The binder covered a surface of the target, a Fis family transcriptional regulator from Chloroflexineae, made up of an exposed strand, its adjoining loops and a neighbouring helical face. The design was a 79-residue minibinder. All structures and binding changes described here were computed rather than measured.

Target sequence: MPVTLAEVQQLAEQLTPAEQAQLIAHLARRLAETTLIEFPPIPGYSTEDVRSLAREALAVKLYAQGSVSAGWAAQTLGISRRAFLDLLGAYRVPEFDDQIDVAAEARHE

Starting binder: SPEPILTILQVPAENKERFLETFREIAERRGVNVTEEEYEAVKELTDNDGVYLLSIDGVQFLLVVTKDELILLMYKEEN

The binder's first strand paired with the target's Thr35, Ile37 and Phe39 through backbone hydrogen bonds, while its other strands lay against helical residues including Arg51, Ala54, Leu58 and Trp72. Each mutant was made from, and compared with, the best design so far, called the baseline. Swapped residues always belonged to the binder, and their contact partners to the target.

E14S/K67V altered loop residues Glu14, which lay near the like-charged target Glu33, and Lys67, which had no stable contact. The variant was predicted to bind about as strongly as the baseline. Neither new residue engaged the target, so the repulsion that was removed had apparently cost little.

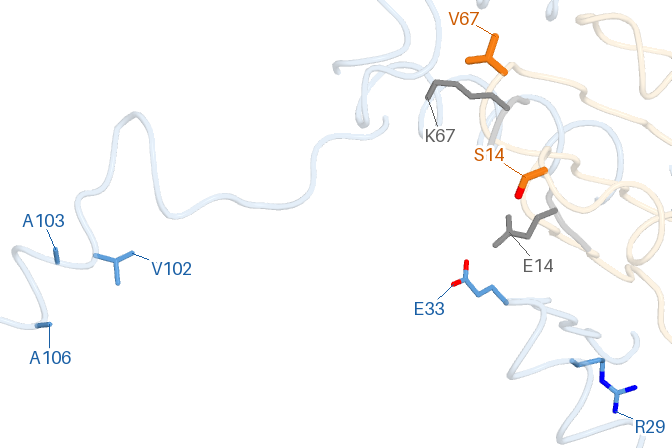
E14S/K67V near target Arg29 and Glu33, with old side chains in gray, new ones in orange and target residues in blue. Each close-up shows one of several predicted models, with close polar atoms joined by dashes; only those that persist from model to model count as bonds in the text.

V11K/I26R replaced Val11, in the first strand against target Thr34, and Ile26, in the first helix against Leu36. Modelling suggested poorer binding. The mutant could not be placed reliably on the target, leaving its contacts unknown. Charged side chains may have been ill suited to these nonpolar contacts, or may have disturbed the binder's fold.

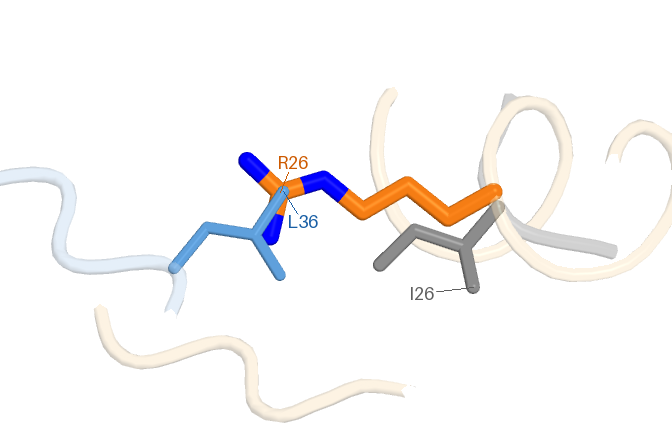
I26R beside target Leu36, with the mutant laid onto the earlier design's pose.

D49I/E69G changed Asp49, a loop residue with no lasting target contact, and Glu69, which formed a salt bridge from the fourth strand to target Lys61 and a hydrogen bond to Gln65. Relative to the baseline, the predicted association was essentially unaltered. Neither new residue held a contact, while binder Glu78 gained a hydrogen bond to Thr47. The Glu69 interactions seemed dispensable, as solvent-exposed polar pairs often are.

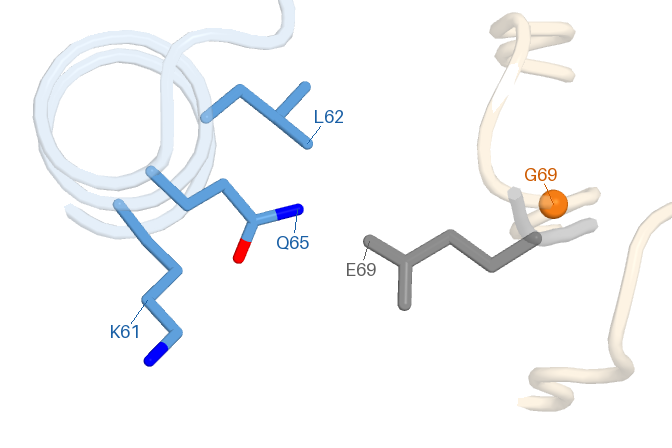
E69G with target Lys61, Leu62 and Gln65.

R18Q/K67Q exchanged Arg18, which grazed target Arg30 and Thr34 from the first helix, and the unengaged Lys67. The computed verdict was unchanged binding. Gln18 kept the same marginal contacts and Gln67 made none, consistent with both lying at the periphery.

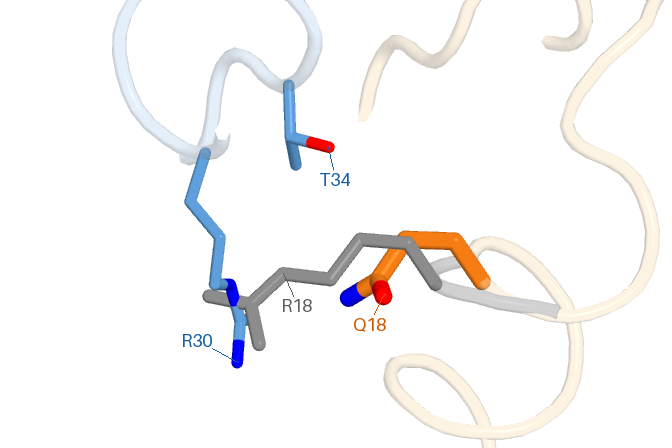
R18Q near target Arg30 and Thr34.

V51P/L53D fell in the second strand, where Val51 rested on target Trp72 and Leu53 had no persistent partner. This variant was predicted to bind far more strongly and became the baseline. Pro51 touched both Trp72 and Thr76, and Asp53 formed a salt bridge with Arg55. Binder Leu62 also reached Arg55 and Val64 reached Trp72, although Gln60 lost its hydrogen bond to target Arg51. A proline ring against tryptophan and a carboxylate facing arginine were both plausible contributors, but their shares could not be separated.

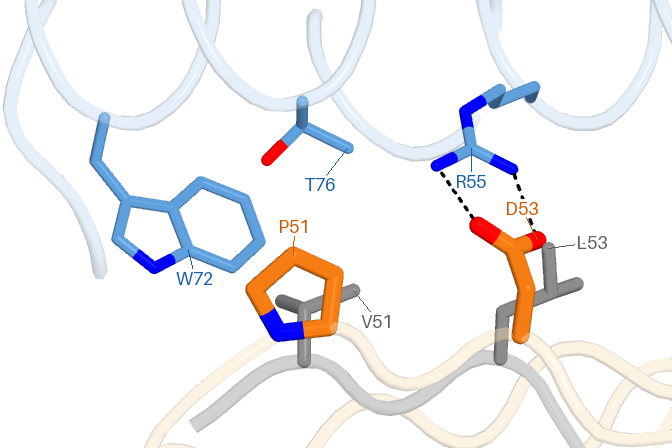
V51P/L53D with target Arg55, Trp72 and Thr76.

I5A/D53N shortened Ile5, a first-strand residue nestled among target Phe39, Pro40, Pro41, Thr47 and Val50, and neutralized the Asp53 that paired with Arg55. The calculation pointed to poorer binding. Ala5 retained only the backbone hydrogen bond to Phe39, and Asn53 held Arg55 by a hydrogen bond in place of the salt bridge. Either the lost nonpolar contact or the lost charge could have been responsible.

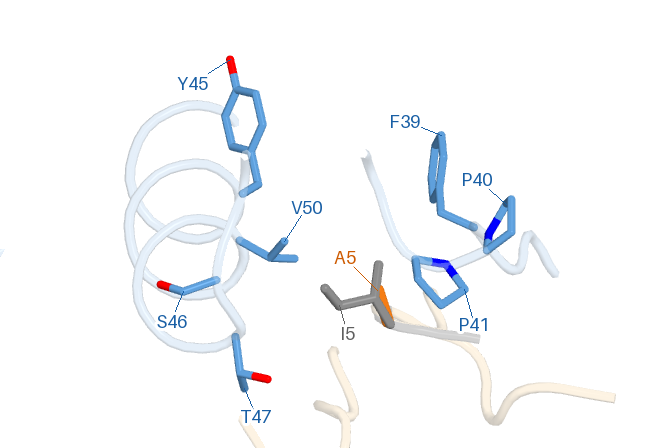
I5A with target Phe39, Pro40, Pro41, Thr47 and Val50.

L6V/D53Y removed the same aspartate along with Leu6, which was backbone-paired with target Phe39 and lay against that residue and Val50. Compared with the baseline, the modelled association weakened greatly. Val6 kept these contacts and touched Arg51, but binder Ile5 and Ile8 both lost their packing with Phe39. Tyr53 hydrogen-bonded to the Thr76 backbone, with no bridge to Arg55. Looser packing along the strand and the missing charge pair probably both mattered.

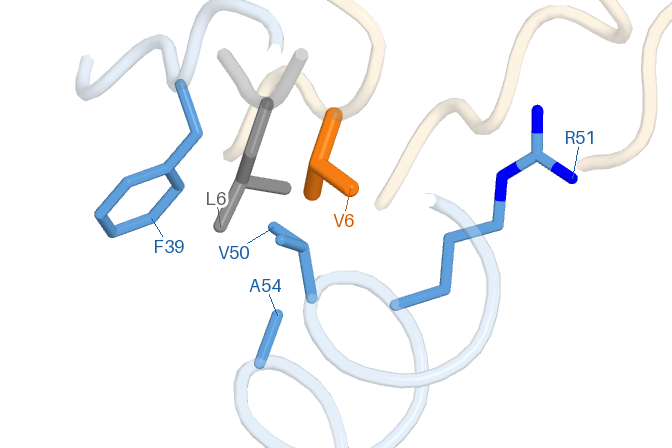
L6V with target Phe39, Val50, Arg51 and Ala54.

I5K/E69Q combined a swap at Ile5, in its largely nonpolar niche beside target Phe39, with one at Glu69, the partner of Lys61 and Gln65. The predicted result was sharply reduced binding. Lys5 kept the backbone bond and touched Thr47 and Val50, but no longer packed with Phe39, Pro40 or Pro41. Gln69 only brushed the target, and binder Arg29 lost its salt bridge to Glu38. Since glycine had been tolerated at position 69, the charge placed at position 5 was the likelier cause.

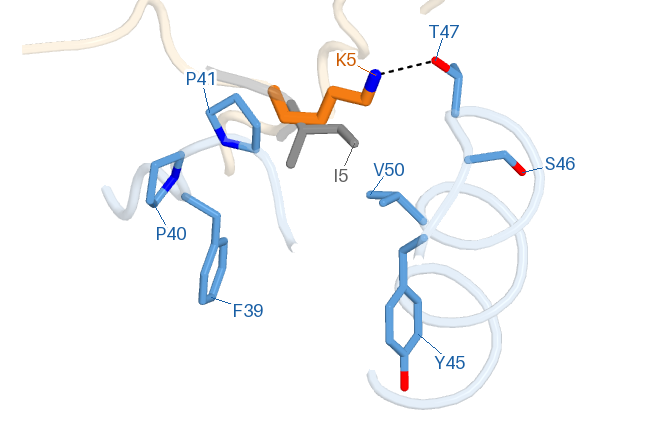
I5K with target Phe39, Pro40, Pro41, Thr47 and Val50.

Q10I/Y75F replaced Gln10, backbone-bonded to target Thr35, and Tyr75, which leaned on Arg51 from the fourth strand. The mutant was predicted to bind more strongly, and both swaps were carried forward. Ile10 preserved the backbone bond, while Phe75 contacted Ala54 as well as Arg51. Binder Asp53 gained a salt bridge to Arg51, and Thr66 met target Leu62. Without its hydroxyl, the ring at position 75 may have settled better against the helix.

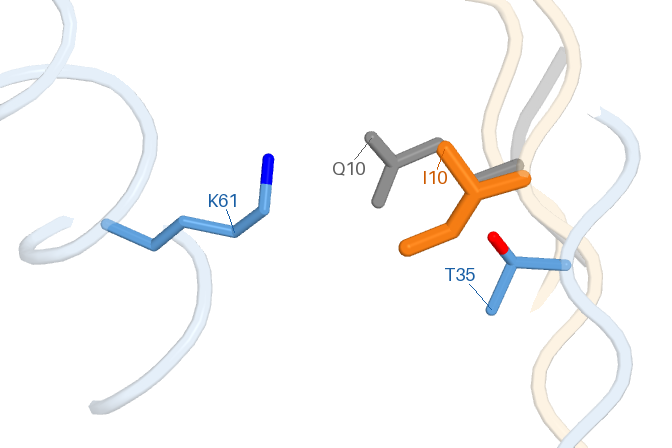
Q10I with target Thr35 and Lys61.

E3I/L6F changed Glu3, a loop residue that skimmed target Pro41, and Leu6, seated against Phe39 and Val50. Modelling indicated poorer binding. Ile3 remained marginal and Phe6 kept the leucine's partners, but binder Ile8 lost Phe39, Leu73 lost Ala54, and Asp53 lost its bridge to Arg51. Despite some new packing by Ile8 and Phe75, the larger ring may have nudged its neighbours out of position.

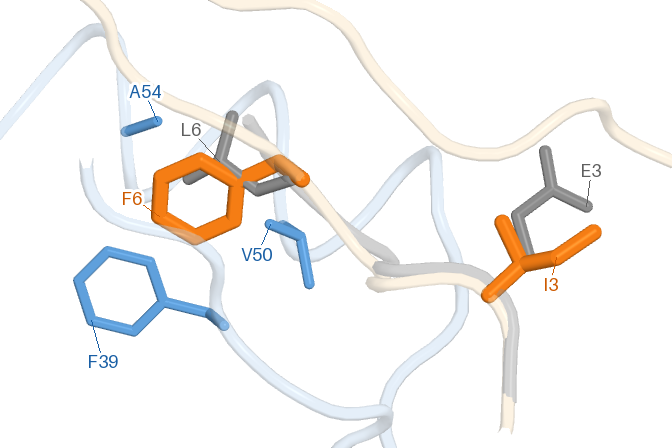
E3I/L6F with target Phe39, Val50 and Ala54.

L6Y/K67Y altered the same leucine and Lys67, which now lay at the fringe of target Gly66 and Ser67. The computed association was much weaker than that of the baseline. Tyr6 added packing and a hydrogen bond with Thr47, and Tyr67 made no stable contact. However, binder Ile5 lost Phe39 and Pro40, and Pro2 lost Pro41. Earlier swaps at position 67 had been tolerated, so displacement of the strand by Tyr6 was the more likely explanation.

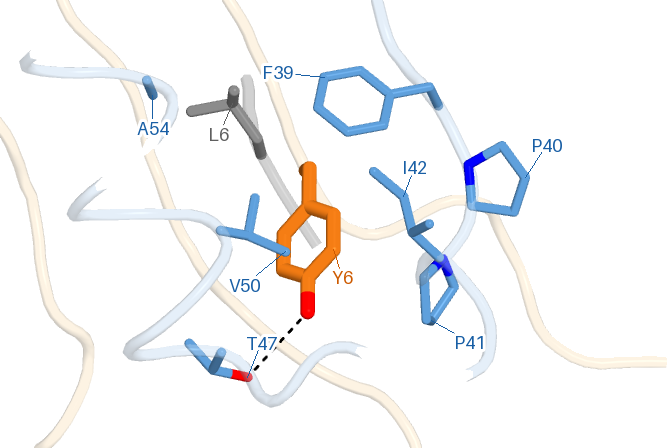
L6Y with target Phe39, Pro40, Pro41, Thr47 and Val50.

A13R/E78D changed loop residues Ala13, which had no regular partner, and Glu78, which touched target Thr47 near the like-charged Glu48. The prediction was for unchanged binding. Arg13 stayed unengaged, and Asp78 formed a salt bridge with Arg51 while binder Asp53 lost its own. One charge pair had apparently just replaced another.

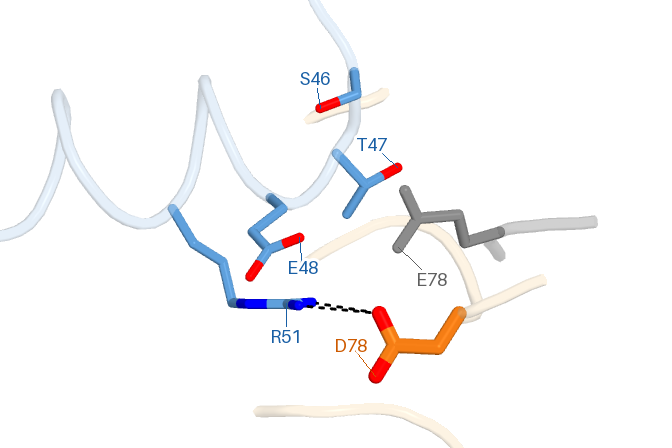
E78D with target Thr47, Glu48 and Arg51.

I10Q/R29P restored glutamine at the position paired with target Thr35 and removed helical Arg29, which bridged to Glu38. The variant was expected to bind about as strongly as the baseline. Gln10 kept the backbone bond, Pro29 made no lasting contact, and binder Glu69 lost its bridge to Lys61. Neither salt bridge appeared essential. The tolerated reversion also hinted that Phe75 had supplied the earlier gain, although the accompanying proline left this uncertain.

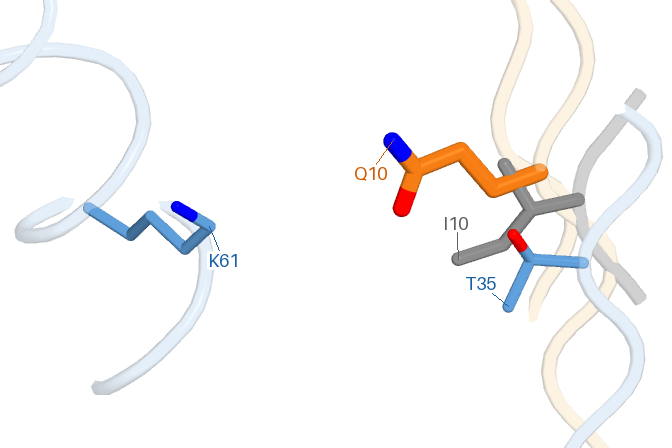
I10Q with target Thr35 and Lys61.

I10Y/R18T replaced Ile10, backbone-bonded to target Thr35, and Arg18, which lightly touched Leu31 and Thr34. The calculation suggested no appreciable change in binding. Tyr10 added side-chain contact with Thr35 and Lys61, and Thr18 remained marginal. Binder Asp53 lost Arg51 and Val64 lost Leu58, possibly offsetting the additions. Position 10 seemed to act mainly through its backbone.

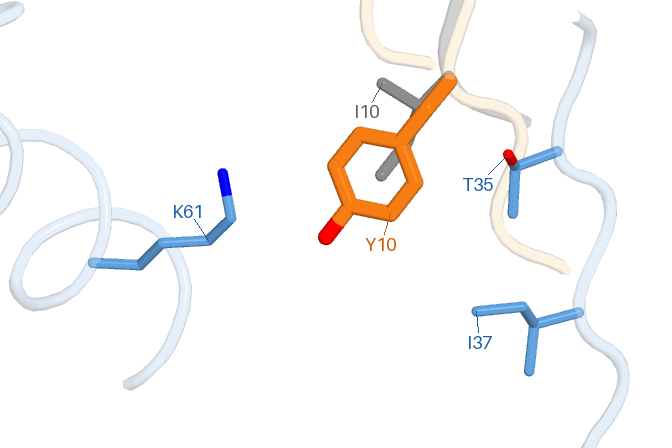
I10Y with target Thr35, Ile37 and Lys61.

I5L/L62T exchanged Ile5, lodged beside target Phe39 and Pro40, and third-strand Leu62, which lay along Arg55. Relative to the baseline, the predicted association weakened markedly. Leu5 reached Ile42 and kept Pro41, Thr47 and Val50, but gave up packing with Phe39 and Pro40. Thr62 only grazed Arg51 and Arg55, and binder Phe75 lost Ala54. Altered branching at position 5 and lost bulk at position 62 were both credible causes.

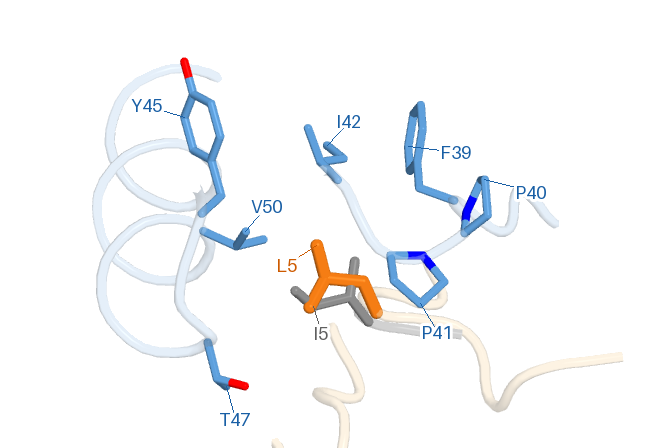
I5L with target Phe39, Pro40, Pro41, Ile42, Thr47 and Val50.

R18V/L62F swapped Arg18, at the margin of target Leu31 and Thr34, and Leu62, still resting on Arg55. The computed verdict was improved binding, and the mutant became the baseline. Phe62 spanned Arg55, Leu58 and Thr76, Val18 made only slight contact with Thr34, and binder Asn15 met Arg30. Because other swaps at position 18 had appeared neutral, the gain probably came from the aromatic ring filling space between the target's helices.

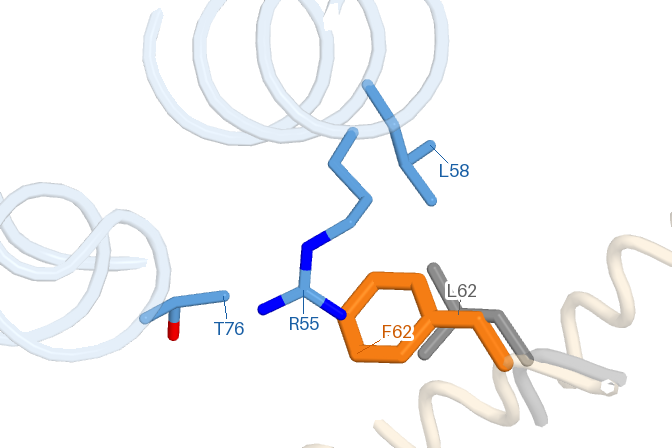
L62F with target Arg55, Leu58 and Thr76.

The best design overall carried Q10I/R18V/V51P/L53D/L62F/Y75F. It had a confidently modelled interface and was predicted to bind far more strongly than the starting binder.

Final binder: SPEPILTILIVPAENKEVFLETFREIAERRGVNVTEEEYEAVKELTDNDGPYDLSIDGVQFFLVVTKDELILLMFKEEN

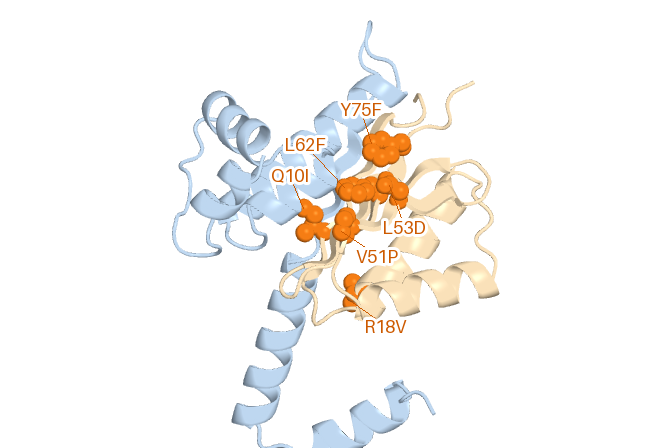
The final complex, with the target in pale blue, the binder in pale orange and side chains that differ from the start as orange spheres.

The predictions favored a binder strand paired with target Thr35, Ile37 and Phe39, with isoleucine at position 5 and leucine at position 6 fitted against Phe39 and Val50. Every mutant that changed either residue fared worse, though each also carried another swap. On the helical face, the favored binder had proline at position 51 against Trp72 and Thr76, a negative charge at position 53 facing Arg55 and Arg51, and phenylalanines at positions 62 and 75 covering Arg55, Leu58 and Ala54. Binder positions 10, 18 and 67 tolerated varied side chains, and the salt bridges from Arg29 and Glu69 appeared optional. The predictions argued against shortening, charging or rebranching position 5, resizing position 6, removing the charge at 53, shrinking position 62, and placing positive charges at 11 and 26 together.